Biochemist: The target is a bacterial YdhG-like domain-containing protein, and the binder is a 68-residue minibinder.

Target sequence: MAEGPRLLAGGNPQIPKGDGQAPVDAYIAAMPGWKQEIGRGVEALVTELVPEATRAVRWNSPFWGGEGQGFFLSIHCLTKVVRCTFFAGRSLDPVPAGGTPKAEPARWADVGEGEFDEGAFRVWIAQAARVPGWTP

Starting binder: QPESEEDQEISAAAERVRGMSPEEAAAFLRFVAMFYDMTLREVLRKIRGLKGESPKEKAREIEEAAAR

The predicted pose of the binder on its target:
């Protein structure tokens, strides 16, 4: 087997851009240590709540979205947390705590080891899937 | 001082945009800016601070594309 994907500082997997489930699966499989369970949790919730979700990896990050809607969520491994960015986060109730007006409508939840709140993410993902996301 | 995670990501982003059109680079850098609660302008300022003329020239191209 070839060696796994490279990691940057902070442990973010370096997965070539691509559409669909496979590159997202590859990103999640390459997430280091305790961060991988957060990726699995997010993916499982999207599958349950948004069965027609579109998926992509862009810029070494997985993106979840809807056809014609843009992306509603992305995650990225940082040194101490996984940053889970809701691109229309200002519209969610409750608003995720991360981010300021500099991020315009985007807000995020920073998830550390043992901090994945499935209930909160369920509420956020269900709402985010119903609003226009980010079309880069 | 040790290079911060932010600085490392900005340096990596600067290298990555070299192979992008200015339009794609602008979108990518807006995404990178979200990681660090920054604006595109702030990210571009940090890229301009890197050594060499190539980062400065690319940042200008990206800024012009973003202004459209």
């Amino acid at each position: 087997m070839a060696e796994g994907p490279r990691l940057l500082a902070g442990g973010n997997p370096q997965i070539p851009k691509g559409d669909g489930q496979a590159p997202v699966d590859a990103y999640i499989a390459a997430m280091p240590g305790w961060k991988q369970e957060i990726g699995r949790g997010v993916e499982a919730l999207v599958t349950e709540l948004v069965p027609e979700a579109t998926r992509a990896v862009r810029w070494n990050s997985p993106f979840w979205g809807g056809e014609g809607q843009g992306f509603f969520l992305s995650i990225h491994c940082l040194t101490k947390v996984v940053r889970c960015t809701f691109f229309a986060g200002r519209s969610l109730d409750p608003v995720p705590a991360g981010g300021t007006p500099k991020a315009e409508p985007a807000r995020w939840a920073d998830v550390g080891e043992g901090e994945f709140d499935e209930g909160a993410f369920r509420v956020w993902i269900a709402q985010a899937a119903r609003v226009p996301g980010w079309t880069p | 001082q040790p290079e911060s995670e932010e600085d490392q990501e900005i340096s990596a982003a600067a290298e990555r945009v070299r192979g992008m059109s200015p339009e794609e680079a602008a979108a990518f850098l807006r995404f990178v800016a979200m990681f660090y609660d920054m604006t595109l302008r702030e990210v571009l300022r940090k890229i301009r601070g890197l050594k060499g003329e190539s980062p400065k020239e690319k940042a200008r191209e990206i800024e012009e594309a973003a202004a459209r």

What is the site like?

Structural biologist: It includes the target's aromatic W59, F63, F87 and W134, strand residues H76, L78 and R83, and a loop at G99 and T100. The binder meets it mainly through helix 2 and the following loop, with help from helices 1 and 3. All structures and outcomes here are computed, not measured.

Biochemist: Each variant is built on the best design so far, the incumbent, and compared with it. Binder E24, in helix 2, grazes target K17 and W59. Is E24F favourable or unfavourable?

Structural biologist: Strongly unfavourable, by prediction. The variant has no reliable docked position, so contacts cannot explain the loss.

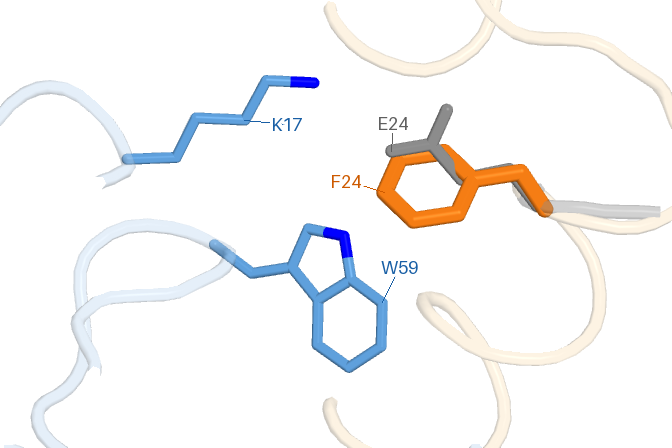
E24F is overlaid on the earlier design's pose near target K17 and W59, with the old side chain gray, the new one orange and target residues blue. The close-ups each come from a single predicted structure, whose polar contacts are dashed; the text follows the consensus of the predictions, so the two can differ.

Biochemist: Binder F28, a turn along, rests against target W59. Does F28K retain, exceed or fall short of the incumbent's binding?

Structural biologist: It is predicted to fall short, with no convincing placement. A charged lysine is probably a poor substitute for a ring lying against tryptophan.

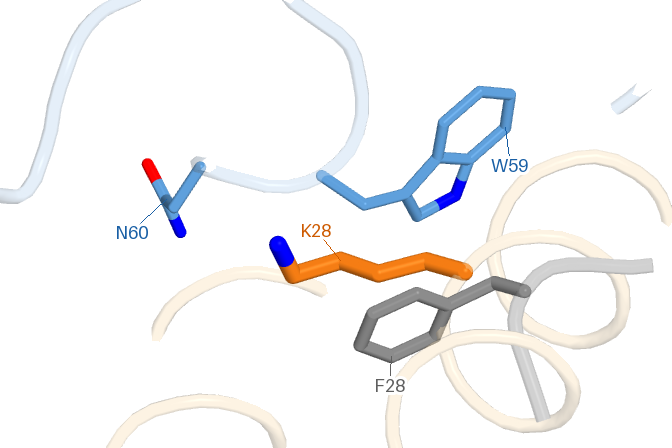
F28K is shown beside target W59 and N60.

Biochemist: Binder F31, also in helix 2, nestles among target W59, S61, F63, F87 and W134. Is F31I likely to be harmful?

Structural biologist: Yes, binding is expected to weaken, and the docking becomes uncertain. A shorter, branched isoleucine presumably cannot fill this aromatic pocket as a flat ring does.

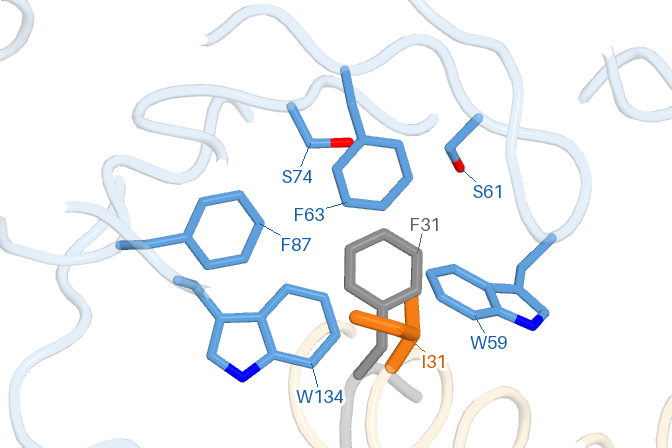
F31I is shown among target W59, F63, F87 and W134.

Biochemist: Binder F35, late in helix 2, touches target H76, while its backbone hydrogen-bonds to target R83. Would F35L hurt?

Structural biologist: No, it is predicted to help greatly, and this variant becomes the incumbent. Leucine keeps both interactions and also settles against R83. The smaller side chain may fit better between those two target residues.

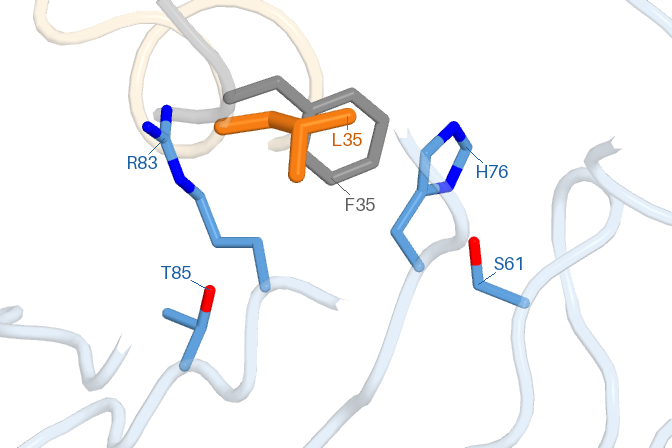
F35L is shown with target S61, H76, R83 and T85.

Biochemist: What's the verdict on F28H, which swaps the ring lying against target W59?

Structural biologist: Unfavourable, with weaker predicted binding. Histidine still meets W59, but binder L35 loses its packing against target R83. The smaller, more polar ring probably makes a poorer partner for tryptophan.

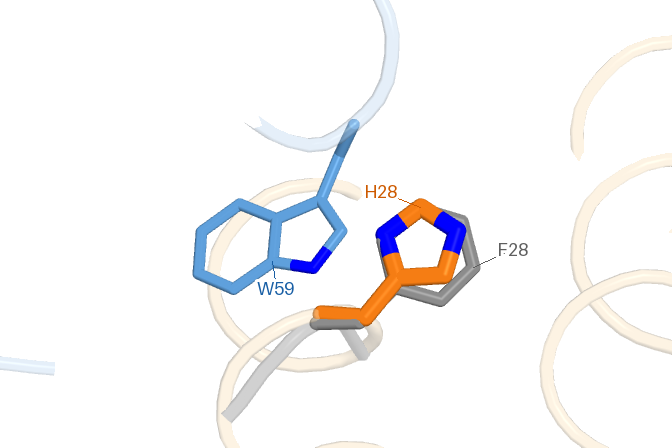
F28H is shown next to target W59.

Biochemist: Now pair F28H, at target W59, with L35M, where leucine touches target H76 and R83. Favourable or unfavourable?

Structural biologist: Very unfavourable in the prediction. Both new residues keep their partners, and helix 1 gains contacts. However, binder M34 loses target A106, and binder D37 loses target G99 and its hydrogen bond to the T100 backbone. Those losses may outweigh the gains.

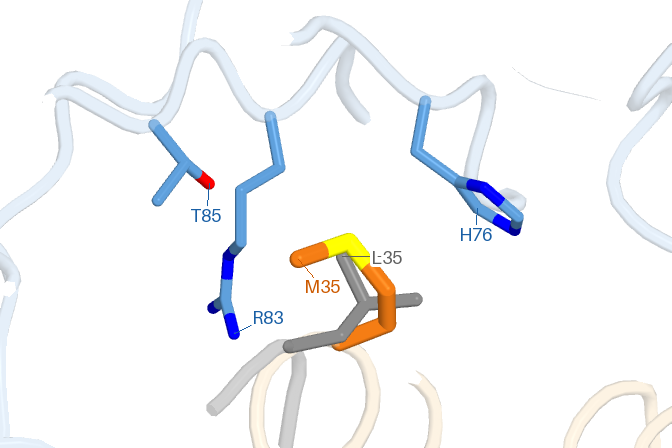
L35M is shown with target H76, R83 and T85.

Biochemist: Does L35M alone, beside target H76 and R83, match the incumbent?

Structural biologist: Its computed binding falls short. Methionine keeps H76 and the backbone hydrogen bond but no longer lies against R83, so leucine's branched shape may suit the spot better. Each change in the previous pair therefore carries its own predicted cost.

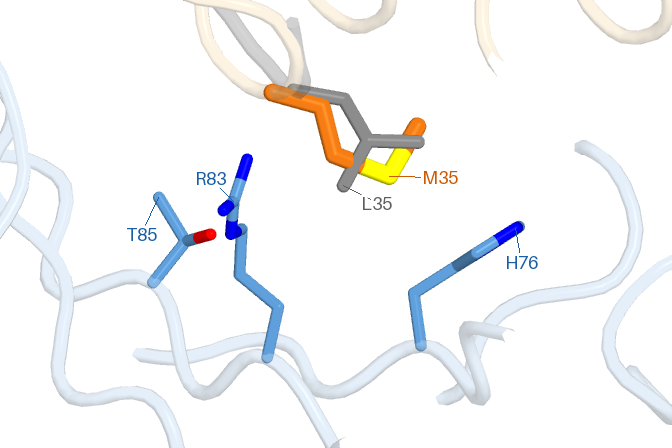
L35M is shown near target H76, R83 and T85.

Biochemist: Binder E24 now has no steady partner, while M34, in helix 2, touches target F87, A106 and W134. Is E24W with M34V likely to be harmful?

Structural biologist: Yes, severely, according to the prediction. The tryptophan reaches target R58 and W59, and valine trades methionine's partners for target W108. The binder shifts, its E5 losing packing against target L78 and T79, and its L35 against target R83. Either added bulk or lost reach could be responsible.

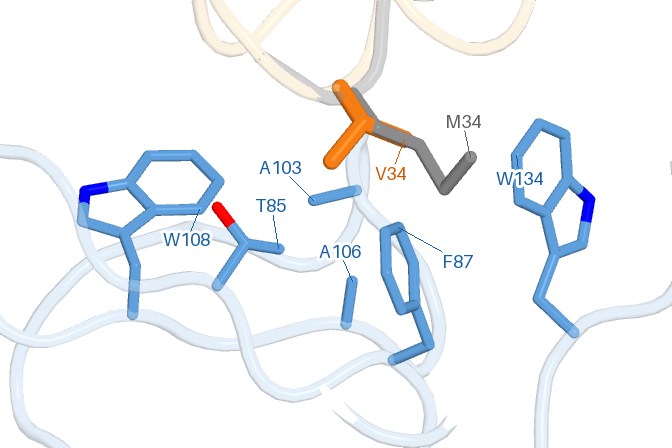
M34V is shown among target F87, A106, W108 and W134.

Biochemist: In helix 1, binder E5 touches target L78 and T79 and hydrogen-bonds to the latter, while binder R16 brushes target W59 and N60. Would E5Q with R16M hurt?

Structural biologist: No, predicted binding improves, and both changes join F35L in the incumbent. Glutamine hydrogen-bonds to the backbones of target A9, C77 and T79, and to the T79 side chain. Binder E9 gains packing and a hydrogen bond with target H76, while binder M16 stays peripheral. An amide can donate hydrogen bonds as well as accept them, which may explain the gain, though neither change is tested alone.

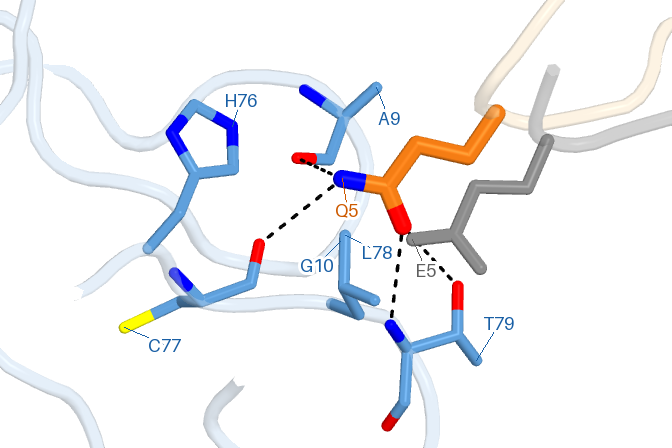
E5Q is shown with target A9, C77, L78 and T79.

Biochemist: On this incumbent, what's the verdict on F31I, in the pocket lined by target W59, F63, F87 and W134?

Structural biologist: Unfavourable, with much weaker predicted binding. Again no dependable pose emerges, suggesting that the improvements elsewhere cannot make up for losing this ring.

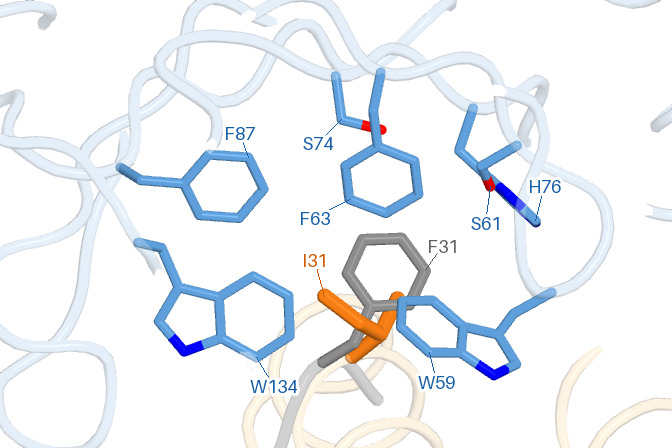
F31I is shown amid target W59, F63, F87 and W134.

Biochemist: Binder R30, in helix 2, skims target W134, and binder L35 touches target H76 and R83. Is R30Q with L35M favourable or unfavourable?

Structural biologist: Unfavourable, as modelled. Glutamine settles against W134, but methionine gives up the packing with R83. L35M is costly alone and may account for this, leaving the effect of R30Q unknown.

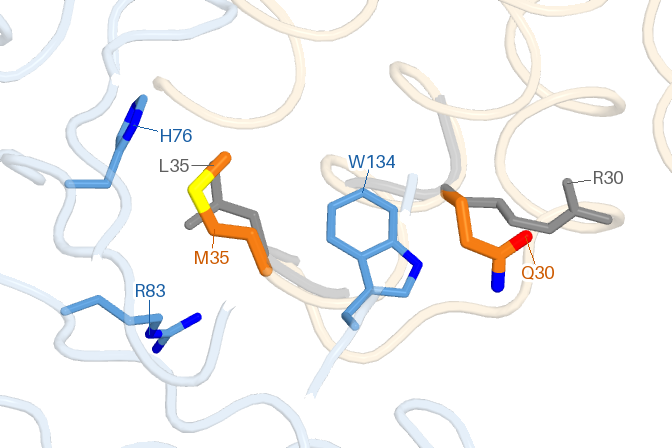
L35M and R30Q are shown with target H76, R83 and W134.

Biochemist: Binder D37, in the loop after helix 2, touches target G99, T100 and W108, hydrogen-bonding to T100's backbone and side chain. Does D37A retain the incumbent's binding?

Structural biologist: It is expected to fall short. Alanine still touches T100 and W108, but the hydrogen bonds and the G99 contact disappear. The carboxylate probably helps pin the two loops together.

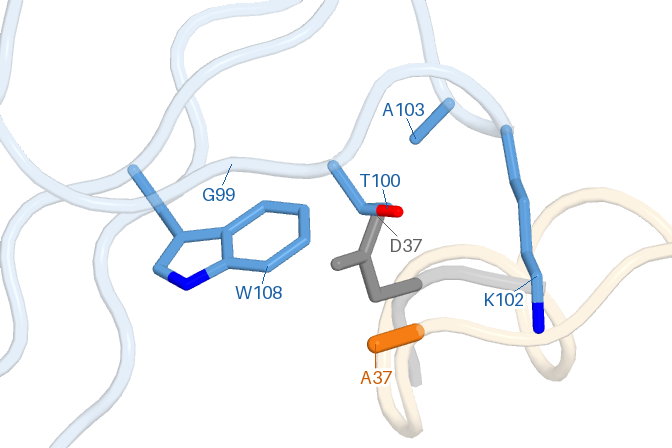
D37A is shown beside target G99, T100 and W108.

Biochemist: With binder Q5 and M16 in place, is F28H with L35M likely to be harmful? The old residues meet target W59, and target H76 and R83, respectively.

Structural biologist: Yes, predicted binding drops. Those partners remain and helix 1 rearranges its contacts, but binder D37 again loses target G99 and the bond to the T100 backbone. The pair seems to disturb the neighbouring loop.

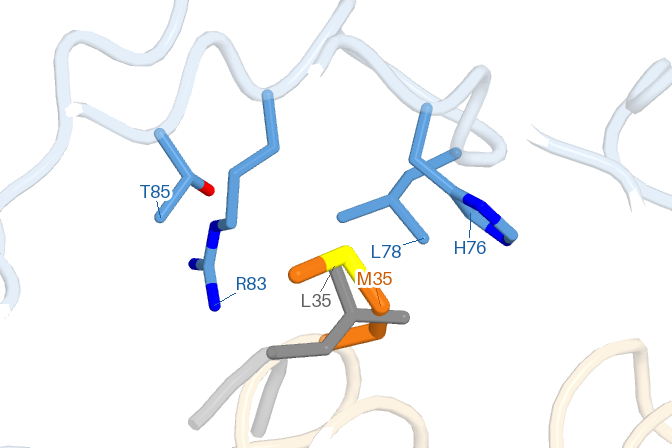
L35M is shown with target H76, L78 and R83.

Biochemist: Would D37R hurt, replacing the aspartate that hydrogen-bonds to target T100?

Structural biologist: Yes, it's predicted to hurt badly. Arginine touches target T100 and W108 without those hydrogen bonds. It cannot act as an acceptor like aspartate, and its positive charge may sit poorly near target K102.

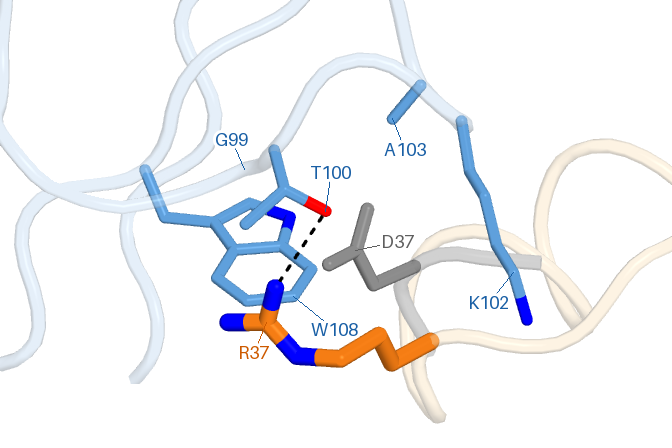
D37R is shown near target T100, K102 and W108.

Biochemist: Binder A27, in helix 2, lies against target W59 and P136. What's the verdict on A27Y?

Structural biologist: Unfavourable, with a large computed loss. Tyrosine keeps both partners and hydrogen bonds appear elsewhere, but binder E9, L35 and D37 lose packing against target H76, R83 and G99, respectively. The bulky ring may keep the helix from seating properly.

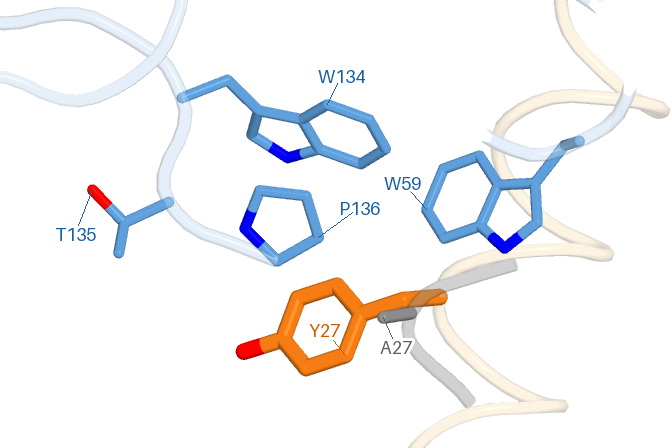
A27Y is shown with target W59, W134 and P136.

Biochemist: Binder F28 has target W59 as its partner. Is F28W favourable or unfavourable?

Structural biologist: Unfavourable, by prediction. Tryptophan spreads across target R58, W59, F63, W134 and P136, and binder A13, M16 and M20 also meet W59. Yet binder A27, L35 and D37 lose packing against target W59, R83 and G99, respectively. The wider contact apparently comes at the expense of the existing fit.

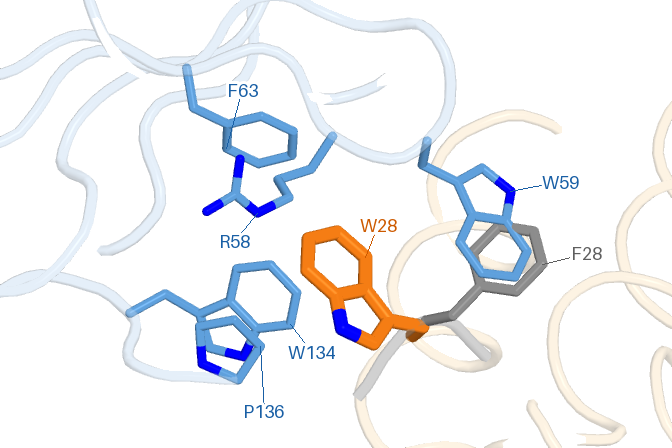
F28W is shown among target R58, W59, F63, W134 and P136.

Biochemist: Binder Q5 bonds to the backbones of target A9, C77 and T79, and binder F28 touches target W59. Does Q5E with F28H retain, exceed or fall short of the incumbent's binding?

Structural biologist: It falls far short in the prediction. Histidine keeps W59, while glutamate keeps T79 but loses the bonds to A9 and C77. F28H alone costs less on an earlier incumbent, which hints that losing the amide matters too.

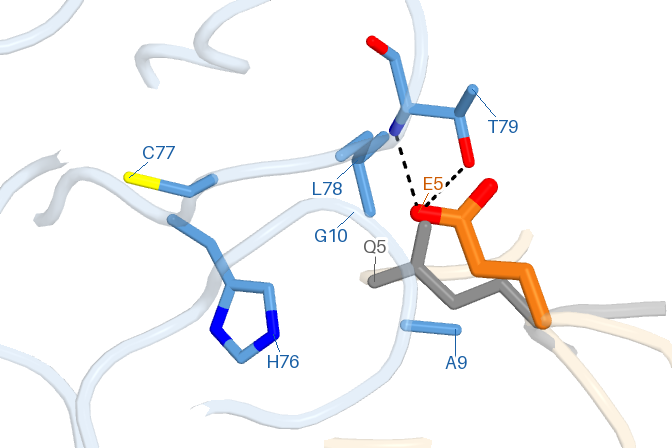
Q5E is shown with target A9, C77, L78 and T79.

Biochemist: Binder D37 sits against target G99, T100 and W108 and hydrogen-bonds to T100. Is D37M likely to be harmful?

Structural biologist: Yes, the predicted loss is large. Of those partners, methionine keeps only W108, and the hydrogen bonds are gone. Alanine, arginine and methionine all forfeit those bonds, and the two long side chains fare worst, suggesting that this spot suits a short acceptor.

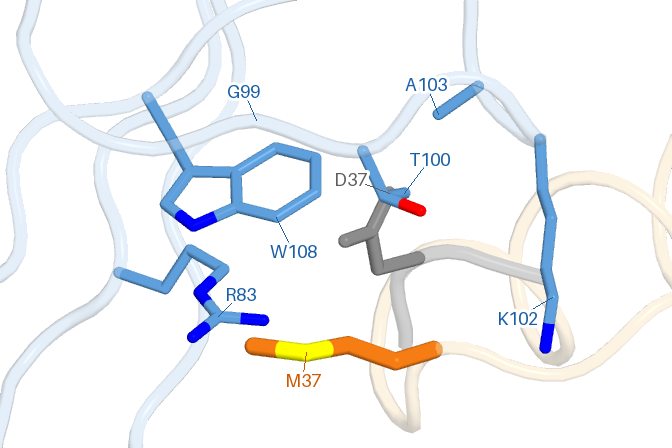
D37M is shown near target G99, T100, K102 and W108.

Biochemist: Would Q5Y hurt, replacing the helix 1 glutamine that meets target A9, C77, L78 and T79?

Structural biologist: Yes, binding is expected to be much weaker. Tyrosine leans against A9 and T79 but makes none of glutamine's hydrogen bonds. A ring seems unable to satisfy this stretch of target backbone.

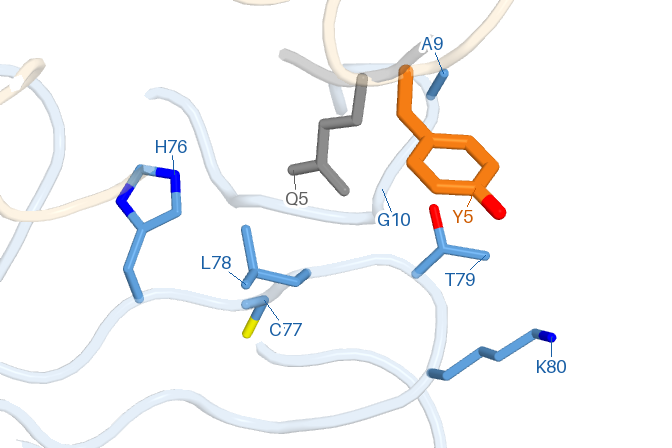
Q5Y is shown with target A9, C77, L78 and T79.

Biochemist: Which design comes out best overall?

Structural biologist: The incumbent carrying F35L, E5Q and R16M. It is predicted to bind far better than the starting design, and its interface is modelled with confidence.

Final binder: QPESQEDQEISAAAEMVRGMSPEEAAAFLRFVAMLYDMTLREVLRKIRGLKGESPKEKAREIEEAAAR

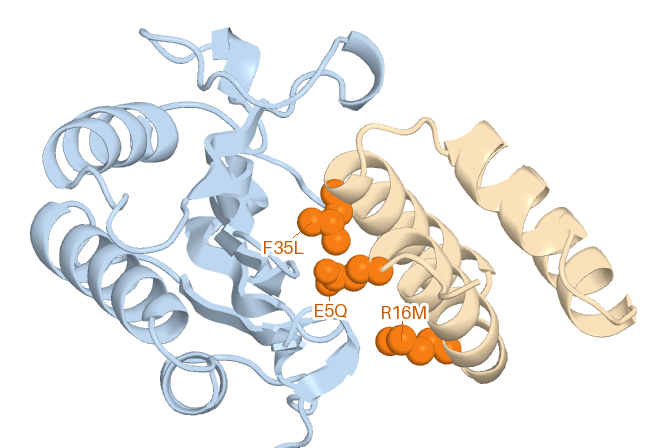
The final complex is shown with the target pale blue, the binder pale orange and the side chains that differ from the start as orange spheres.

Biochemist: So what does this target want from a binder?

Structural biologist: The predictions favour a closely fitted hydrophobic face on helix 2. Binder F31 fills the pocket formed by target W59, F63, F87 and W134, with binder M34 alongside. Next to target W59, they favour a small alanine at binder position 27 and phenylalanine at 28. At position 35, against target H76 and R83, leucine does better than phenylalanine or methionine.

On either side of that face, they favour specific polar contacts: glutamine at binder position 5, bonding to the backbones of target A9, C77 and T79, and aspartate at 37, bonding to target T100. Binder E9 also meets target H76, and binder E42 forms a salt bridge with target K102, though neither position is varied.

The predictions argue against large rings at binder positions 5, 24 and 27, isoleucine at 31, lysine, histidine or tryptophan at 28, and side chains at 37 that give up the hydrogen bonds, especially long ones. Touching more of the target does not appear to help when it loosens the fit already there.